A helical minibinder against RNA polymerase subunit Rpo11

The surface covered by the binder was a largely hydrophobic groove, lined by helices and edged by the target's N-terminal strand, with charged side chains along its rim. It belonged to Rpo11, a subunit of DNA-directed RNA polymerase from Euryarchaeota. All structures and outcomes described here were computed by prediction, and none was measured in an experiment.

Target sequence: MELKVFEKKDDELKMEIRGENDTLLNVLEHTLLEDGRVLNAVYNIEFPYMSDPMLYLRTDGTEVIGVLLDACKRLLEECEEFKSKFEKASDKTK

Starting binder sequence: MSKLEKATLLLQFYILMLMIILLKMKGDPEAAAEVEEEVEEVKEEAEDDEELREEMDEVEKNV

Folding the sequences together gives this model.
């Protein structure tokens, strides 16, 4: 996984994430949009035949890397919760 | 391991890898090292799943 940064300001970030799974970027965009400090979060493929998609993030003045890290922490919590619920459901099914 | 369990572990792995990069960009390598330990824990959960380990190896290979 590699980040290619095209634009970085205190409240604005435009970057490309090299990765094997679009799922991360889709859930990250959704999670960012739930944050009240986020004015805009868009996951886009500008050109269909390019290898890597682009993420755009704009905040209310809050530092963008910190906002991204908070979104990552929130997603991790959701993953842990999902794992716990799946284990309980698996026990009942068998 | 079910497909849902594999997908969840892989997602955790992607998130942790992104956090490492972001923490290094923010100038907090000590926090990044803590996240690297969490990556190893996730990899241990996937230890017996060859397909999942191969996907994780590809992500690390491109870092």
């Amino acid at each position: 996984m590699e980040l290619k940064v095209f634009e970085k300001k205190d409240d604005e970030l435009k970057m490309e994430i090299r990765g094997e799974n679009d799922t991360l970027l889709n859930v990250l965009e959704h999670t960012l949009l739930e944050d009240g400090r986020v004015l805009n979060a868009v996951y886009n493929i500008e050109f269909p035949y390019m290898s890597d998609p682009m993420l755009y993030l704009r905040t209310d003045g809050t530092e963008v890397i910190g906002v991204l890290l908070d979104a990552c922490k929130r997603l991790l919590e959701e993953c842990e919760e999902f794992k716990s619920k799946f284990e309980k459901a698996s026990d009942k099914t068998k | 391991m079910s497909k849902l369990e594999k997908a969840t572990l892989l997602l955790q792995f992607y998130i942790l890898m992104l956090m490492i990069i972001l923490l290094k960009m923010k100038g907090d390598p000590e926090a990044a090292a803590e996240v690297e330990e969490e990556v190893e824990e996730v990899k241990e959960e996937a230890e017996d799943d060859e397909e999942l380990r191969e996907e994780m190896d590809e992500v690390e290979k491109n870092v």

The 63-residue binder laid the first of its three helices along the groove. Its I15, M19 and L22 covered the target helix from I65 to L76, while its Q12 hydrogen-bonded to target E80 and K83. Each round made substitutions in the best binder so far, called the parent, and was judged against it.

Round 1 introduced L22Y and V63P, and predicted binding was much weaker. Binder L22 had rested against target I65, L68 and L69, but the binder now sat differently, with the tyrosine only grazing target N21 and T23. Binder position 63 moved from target M1 to L76. Either substitution could have prompted the rearrangement.

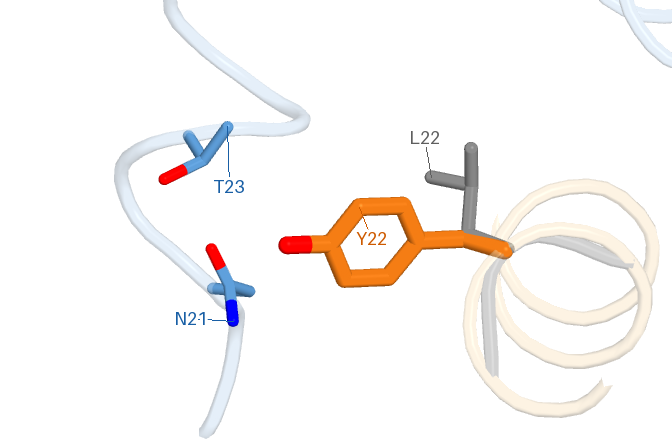
L22Y near target N21 and T23, with the old binder laid onto the new pose (old side chain gray, new one orange, target residues blue). Here and below, any dashes link polar atoms that lie close in one sampled model; the text follows the consensus of the predictions, so the two can differ.

In round 2, L4N, I15E, L18S and L22I sent computed binding sharply down, leaving no reliable placement for the binder. Its L4 had touched target F82 and F86, and its I15 and L18 had met around target C72. Making all three polar probably removed much of the drive to bury this face.

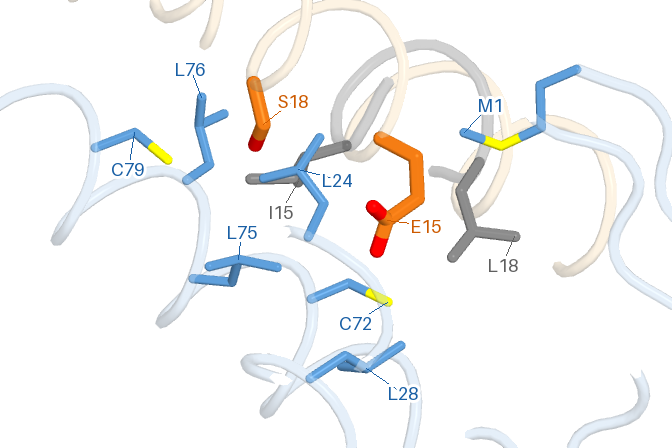
I15E and L18S among target L24, C72, L75 and L76.

Round 3 paired L9D with I21F and was predicted to be neutral. The aspartate formed a salt bridge with target K83. The phenylalanine kept the isoleucine's contact with target L3 and exchanged M1 for V5 and M15. The strand side apparently had room for a ring, but the new contacts brought no net gain, and the parent was retained.

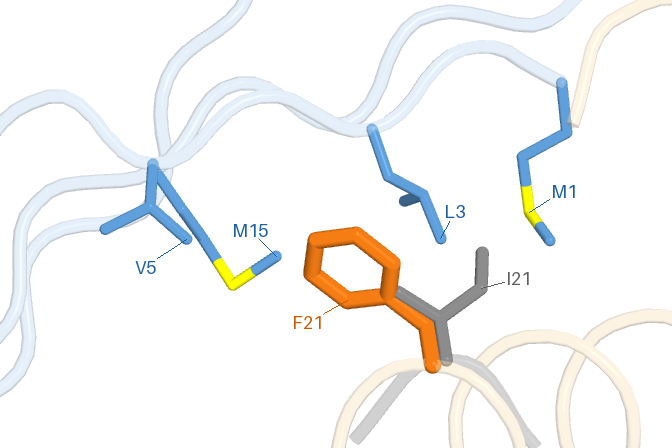
I21F beside target M1, L3, V5 and M15.

With E5R, L9Q, M17Q and L22V in round 4, computed binding was essentially unchanged. Binder positions 5 and 17 still met target F86 and M1, respectively, and position 9 lost only a marginal contact. The valine reached target I65, L68 and L69 as leucine had, suggesting that a smaller hydrocarbon sufficed.

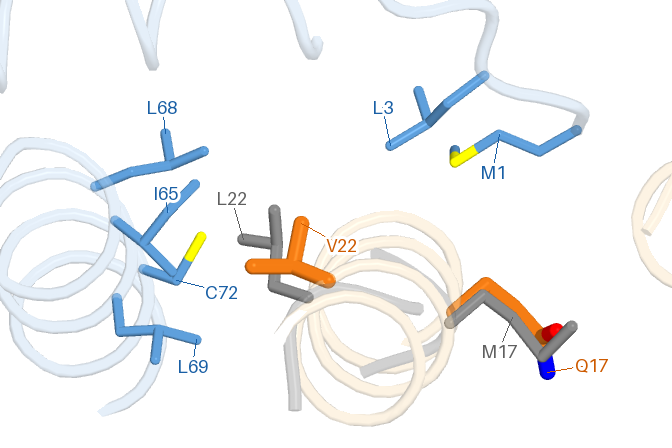
L22V and M17Q with target M1, I65, L68 and L69.

Round 5 combined E5V, L10N, L22F and L23M, and predicted binding stayed level. The phenylalanine spread onto target L3, M15 and C72 while keeping L68 and L69, but binder L18 lost target C72 and binder I21 lost target M1. Gains and losses may have cancelled. Ring size alone therefore seemed an unlikely explanation for round 1.

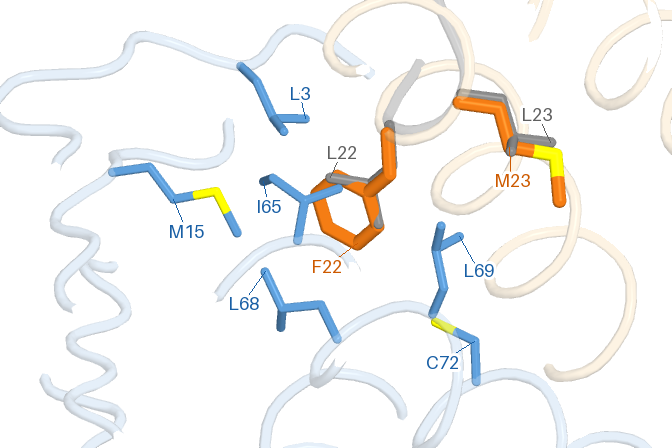
L22F and L23M near target L3, M15, L68, L69 and C72.

Round 6 brought Y14F, L23P, M25Q and V63F, which were predicted to destabilize the complex severely. No dependable arrangement emerged. Binder Y14 had lain against target M1, E20 and L24, and binder L23 against target L69. Proline lacks the amide hydrogen used in helical bonding, making L23P a plausible but unproven cause.

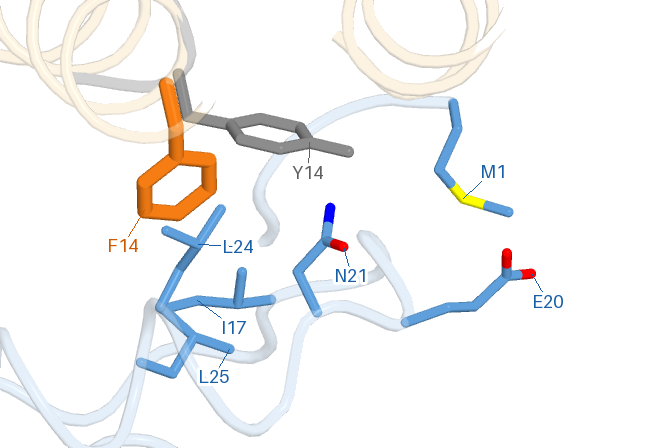
Y14F beside target M1, E20 and L24.

After L18V, M19L, I21P and L22H in round 7, computed binding fell steeply and the binder's position became uncertain. All four original side chains had lined the interface, with binder M19 spanning target L69, C72, K73 and L76. A helical proline and a polar histidine in the groove may have mattered more than the two conservative substitutions.

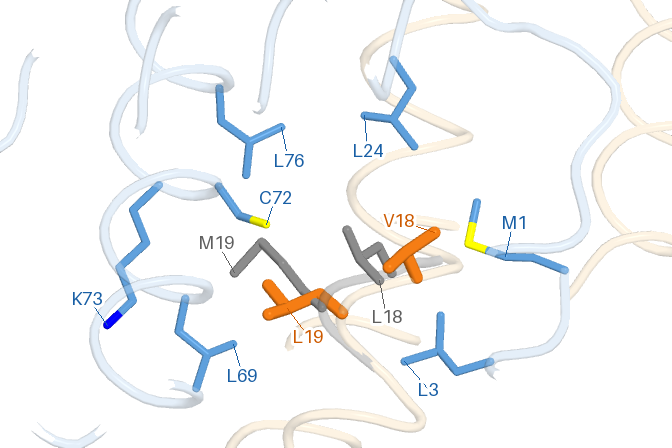
L18V and M19L, laid onto the parent's pose, with target L3, L69, C72 and L76.

Round 8 made L11H, M19A, L22D and L23G, a set predicted to be strongly deleterious. The complex could not be modelled with confidence. Binder L11 had contacted target L24 and C79, and the other three had surrounded target L69. Stripping away that hydrophobic cover while introducing a carboxylate was probably costly.

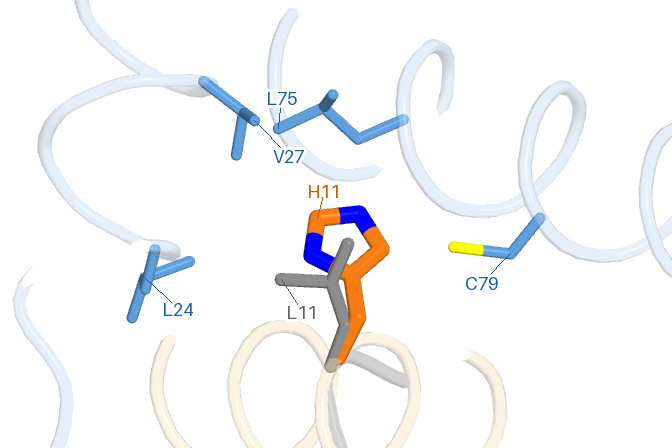
L11H, laid onto the parent's pose, near target L24, V27, L75 and C79.

Y14W, L18A, I21S and V59I, in round 9, gave weaker predicted binding. The tryptophan lay against target M1, L24 and L25, and binder position 59 kept its backbone hydrogen bond to target M1. However, the alanine no longer reached target L3 or C72, and the serine retained only L3. Shortening these two side chains likely left the groove underfilled.

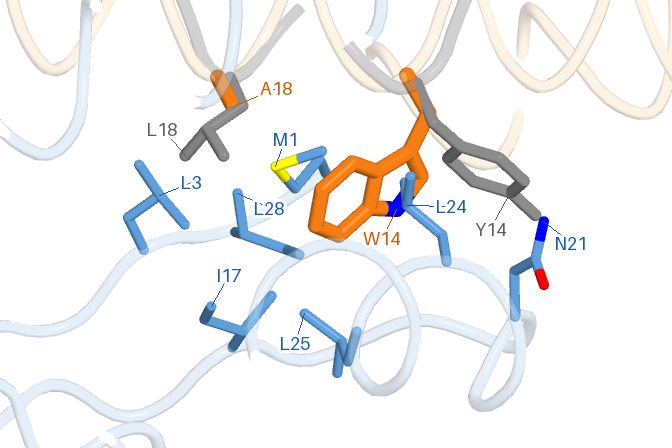
Y14W and L18A among target M1, L3, L24 and L25.

Round 10 introduced E5M and A32E, and computed binding rose sharply. Binder E5 had leaned on target F86, whereas methionine engaged both F86 and K83. A flexible, nonpolar side chain suits an aromatic ring and the hydrocarbon stem of a lysine. Binder position 32, in the second helix, had no consistent target contact before or after, so E5M seemed the likelier contributor, although it was not tested alone. This variant became the parent.

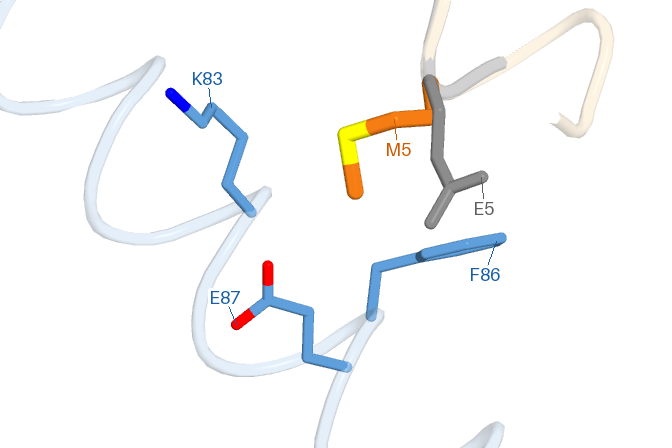
E5M beside target K83, F86 and E87.

In round 11, L9T, L22Q, L23I and M25F made predicted binding far weaker, with no trustworthy binding mode. In the new parent, binder L9 and M25 had rested on target K83 and K8, respectively. Disturbing those contacts may have contributed, as may placing a polar amide at binder position 22, which faced only hydrocarbon.

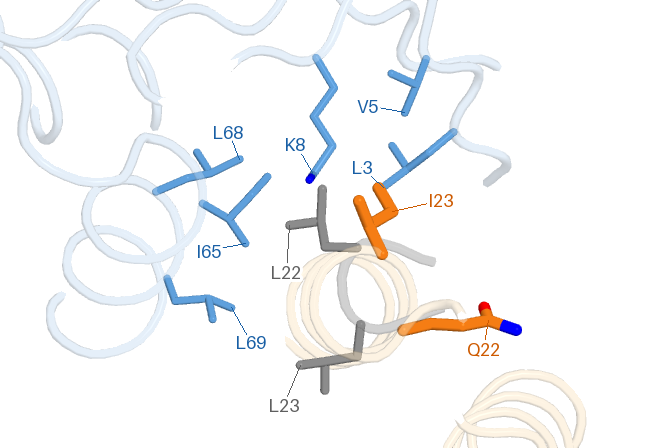
L23I and L22Q near target I65, L68 and L69.

Round 12 tried I15V, I21M, L23N and E45N, together predicted to be neutral. The valine preserved contact with target C72, L75 and L76, and binder positions 21 and 23 also kept their partners. The salt bridge from binder E45 to target K83 disappeared, so it was either dispensable or offset by new packing, such as binder L11 against target V27. The parent stood.

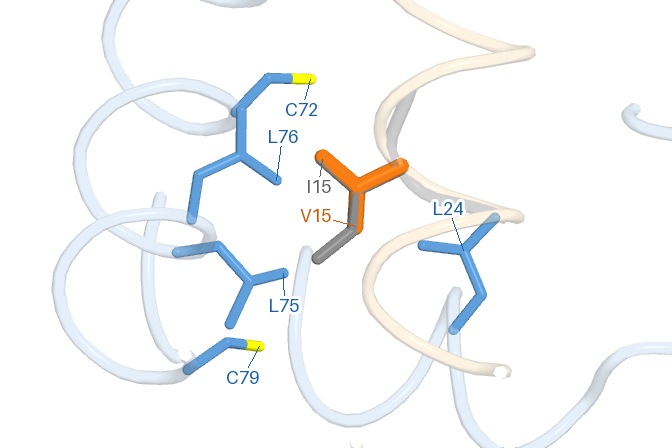
I15V with target C72, L75 and L76.

With Q12V and M19Y in round 13, computed binding went down. Valine still touched target C79 but could not supply the glutamine's hydrogen bonds to E80 and K83. Tyrosine kept target L69, C72 and K73 but lost L76, which the more flexible methionine had reached. Either loss could account for the decline.

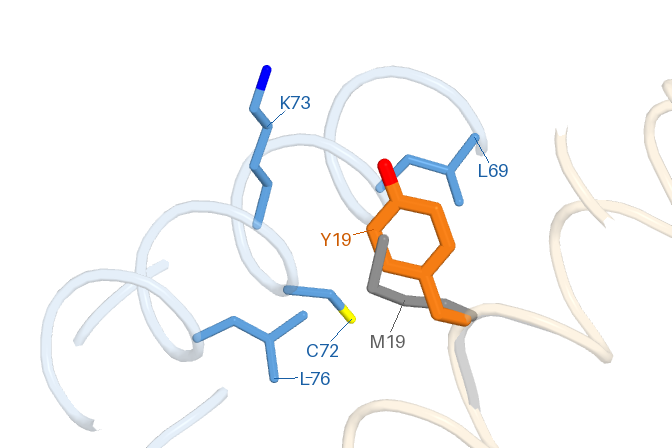
M19Y against target L69, C72, K73 and L76.

Round 14 combined Y14E, L23Y, K26E and A31G, which were predicted to stabilize the complex. Binder E26 stayed against target I65 and gained a salt bridge to target K8, despite lying near the like charge of target E63. Binder Y23 kept target L69, binder E14 only brushed the surface, and binder G31 made no lasting contact. The new ion pair offered a plausible explanation, though its share could not be separated. All four substitutions passed into the parent.

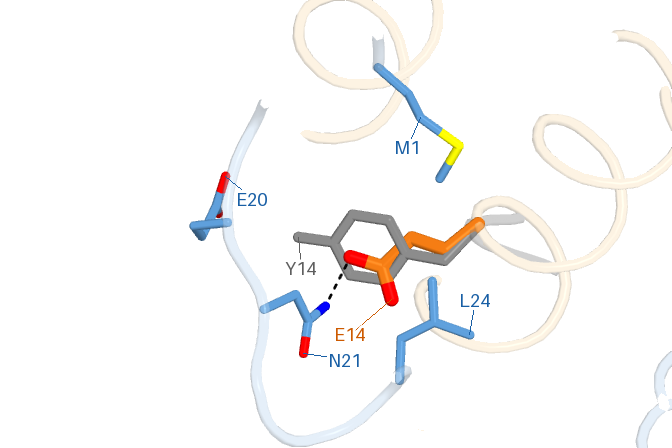
Y14E near target M1, E20, N21 and L24.

E14W, L16K, Y23S and E58D followed in round 15, and predicted binding was much weaker. Tryptophan restored packing against target M1 and L24, but lysine brought a charge beside the nonpolar target L76, and serine nearly let go of target L69. The bridge between binder E26 and target K8 also broke. These changes presumably outweighed anything the larger ring supplied.

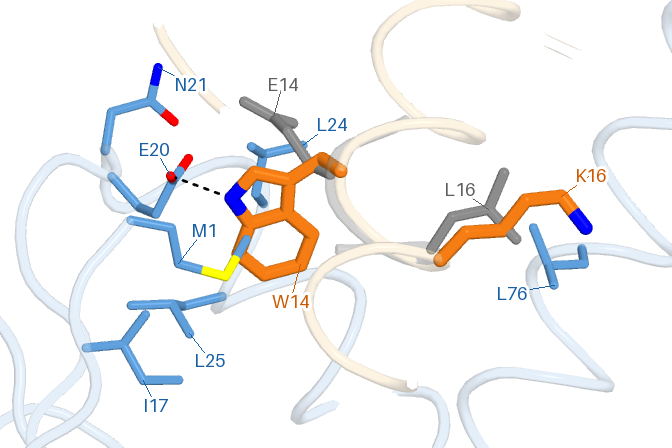
E14W and L16K with target M1, L24 and L76.

Round 16 paired I21L with N62G and left computed binding about where it was. Leucine covered target M1 and L3 just as isoleucine had, and binder position 62 remained at the fringe of target M1. Side-chain branching seemed unimportant at binder position 21, and neither substitution was kept.

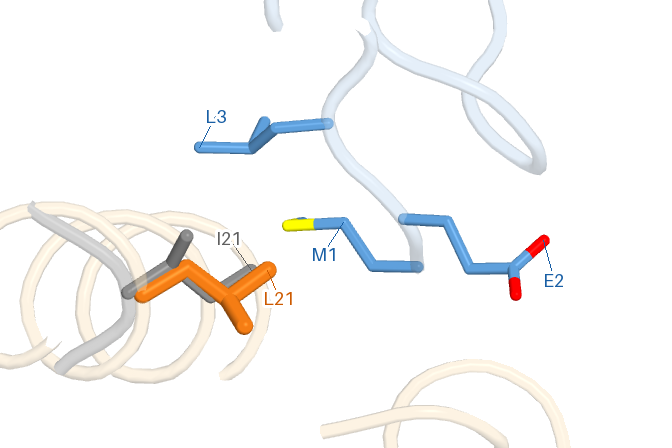
I21L beside target M1, E2 and L3.

In round 17, L4P and I15T were predicted to be highly deleterious, and the binder found no convincing placement. Its L4 had touched target F82, and its I15 had nestled among target C72, L75 and L76. Proline could have disturbed the start of the helix, while threonine brought a hydroxyl to a nonpolar site.

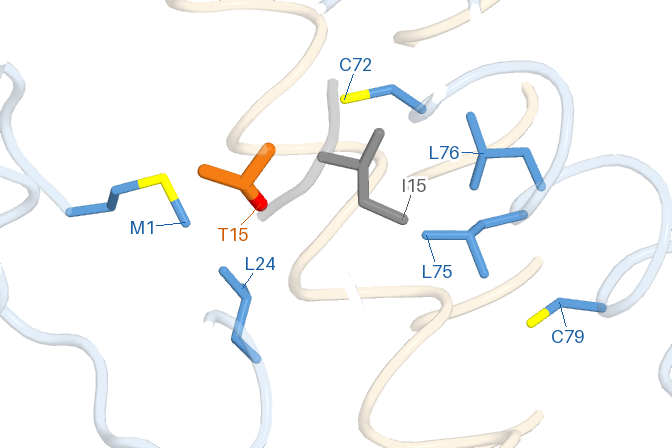
I15T among target L24, C72, L75 and L76.

Round 18 combined I15T with I21L, and computed binding dropped steeply. The binder adopted another pose, with its T15 against target M1 and its L21 against target L69. Because I21L had been tolerated in round 16, the threonine was the likely cause. Valine, of almost the same shape, had been accommodated in round 12, which pointed to the cost of burying a hydroxyl rather than to size.

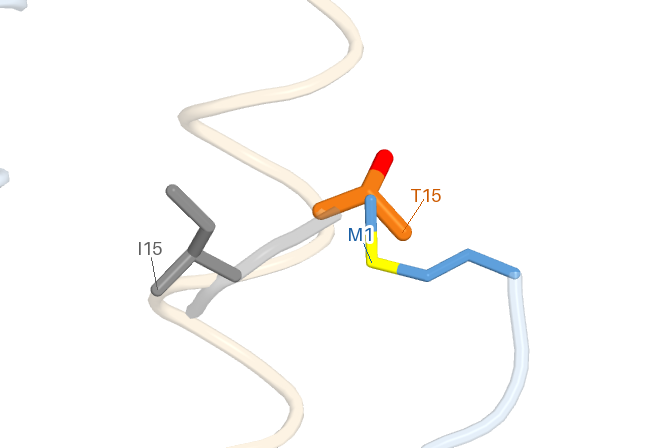
I15T near target M1, with the old binder laid onto the new pose.

Round 19 made L4K, L16N, V59L and N62R, which were predicted to destabilize the complex greatly. The contacts did little to explain this: binder positions 4 and 16 still met target F82 and L76, respectively, and binder L59 lost packing but kept the backbone hydrogen bond to target M1, where binder R62 added another. Polar groups on hydrophobic patches may have been responsible, along with binder E38 approaching the like-charged target E80.

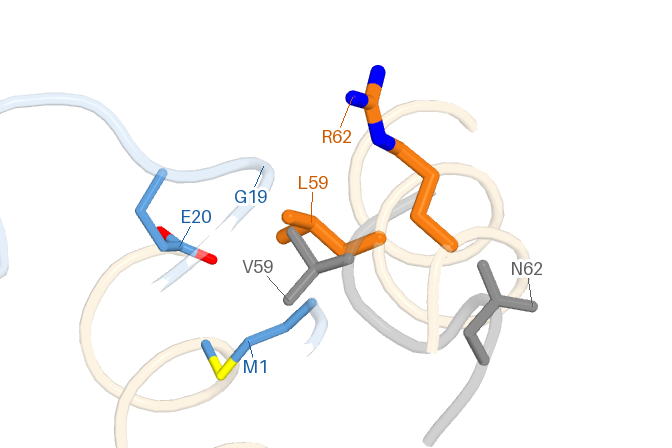
V59L and N62R beside target M1, G19 and E20.

The best design overall was the parent established in round 14. It carried E5M, Y14E, L23Y, K26E, A31G and A32E, and its predicted binding was far stronger than that of the starting binder, with a confidently modelled interface.

Final binder sequence: MSKLMKATLLLQFEILMLMIILYKMEGDPEGEAEVEEEVEEVKEEAEDDEELREEMDEVEKNV

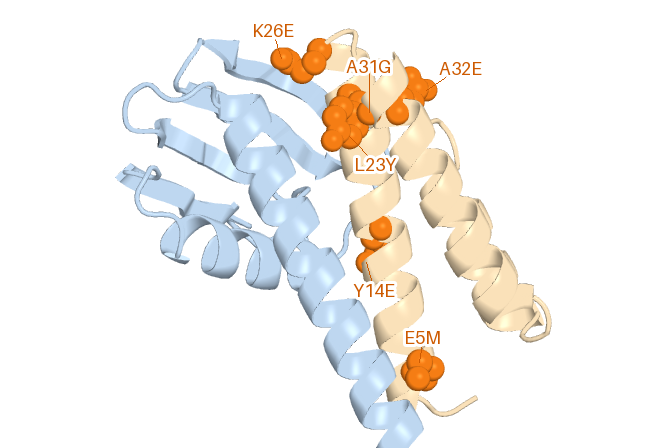
The final complex, with the target pale blue, the binder pale orange and side chains that differ from the start as orange spheres.

For this target, the predictions favored an unbroken first helix with a hydrophobic face built from binder L4, L11, I15, L16, L18, M19, I21 and L22. Position 15 appeared to need hydrocarbon, accepting valine but not threonine. Positions 21 and 22 tolerated several nonpolar shapes, including phenylalanine, without predicted gain.

Around that core, the favored binder had methionine at position 5 against target K83 and F86, glutamine at 12 for hydrogen bonds to target E80 and K83, and glutamate at 26 opposite target K8, while its C-terminal backbone paired with target M1. Position 14 did not need an aromatic ring. Because substitutions came in groups, these preferences remained inferences. The predictions argued against prolines in the interface helix, very small side chains at 18 and 19, and polar or charged groups at 4, 15, 16 and 22.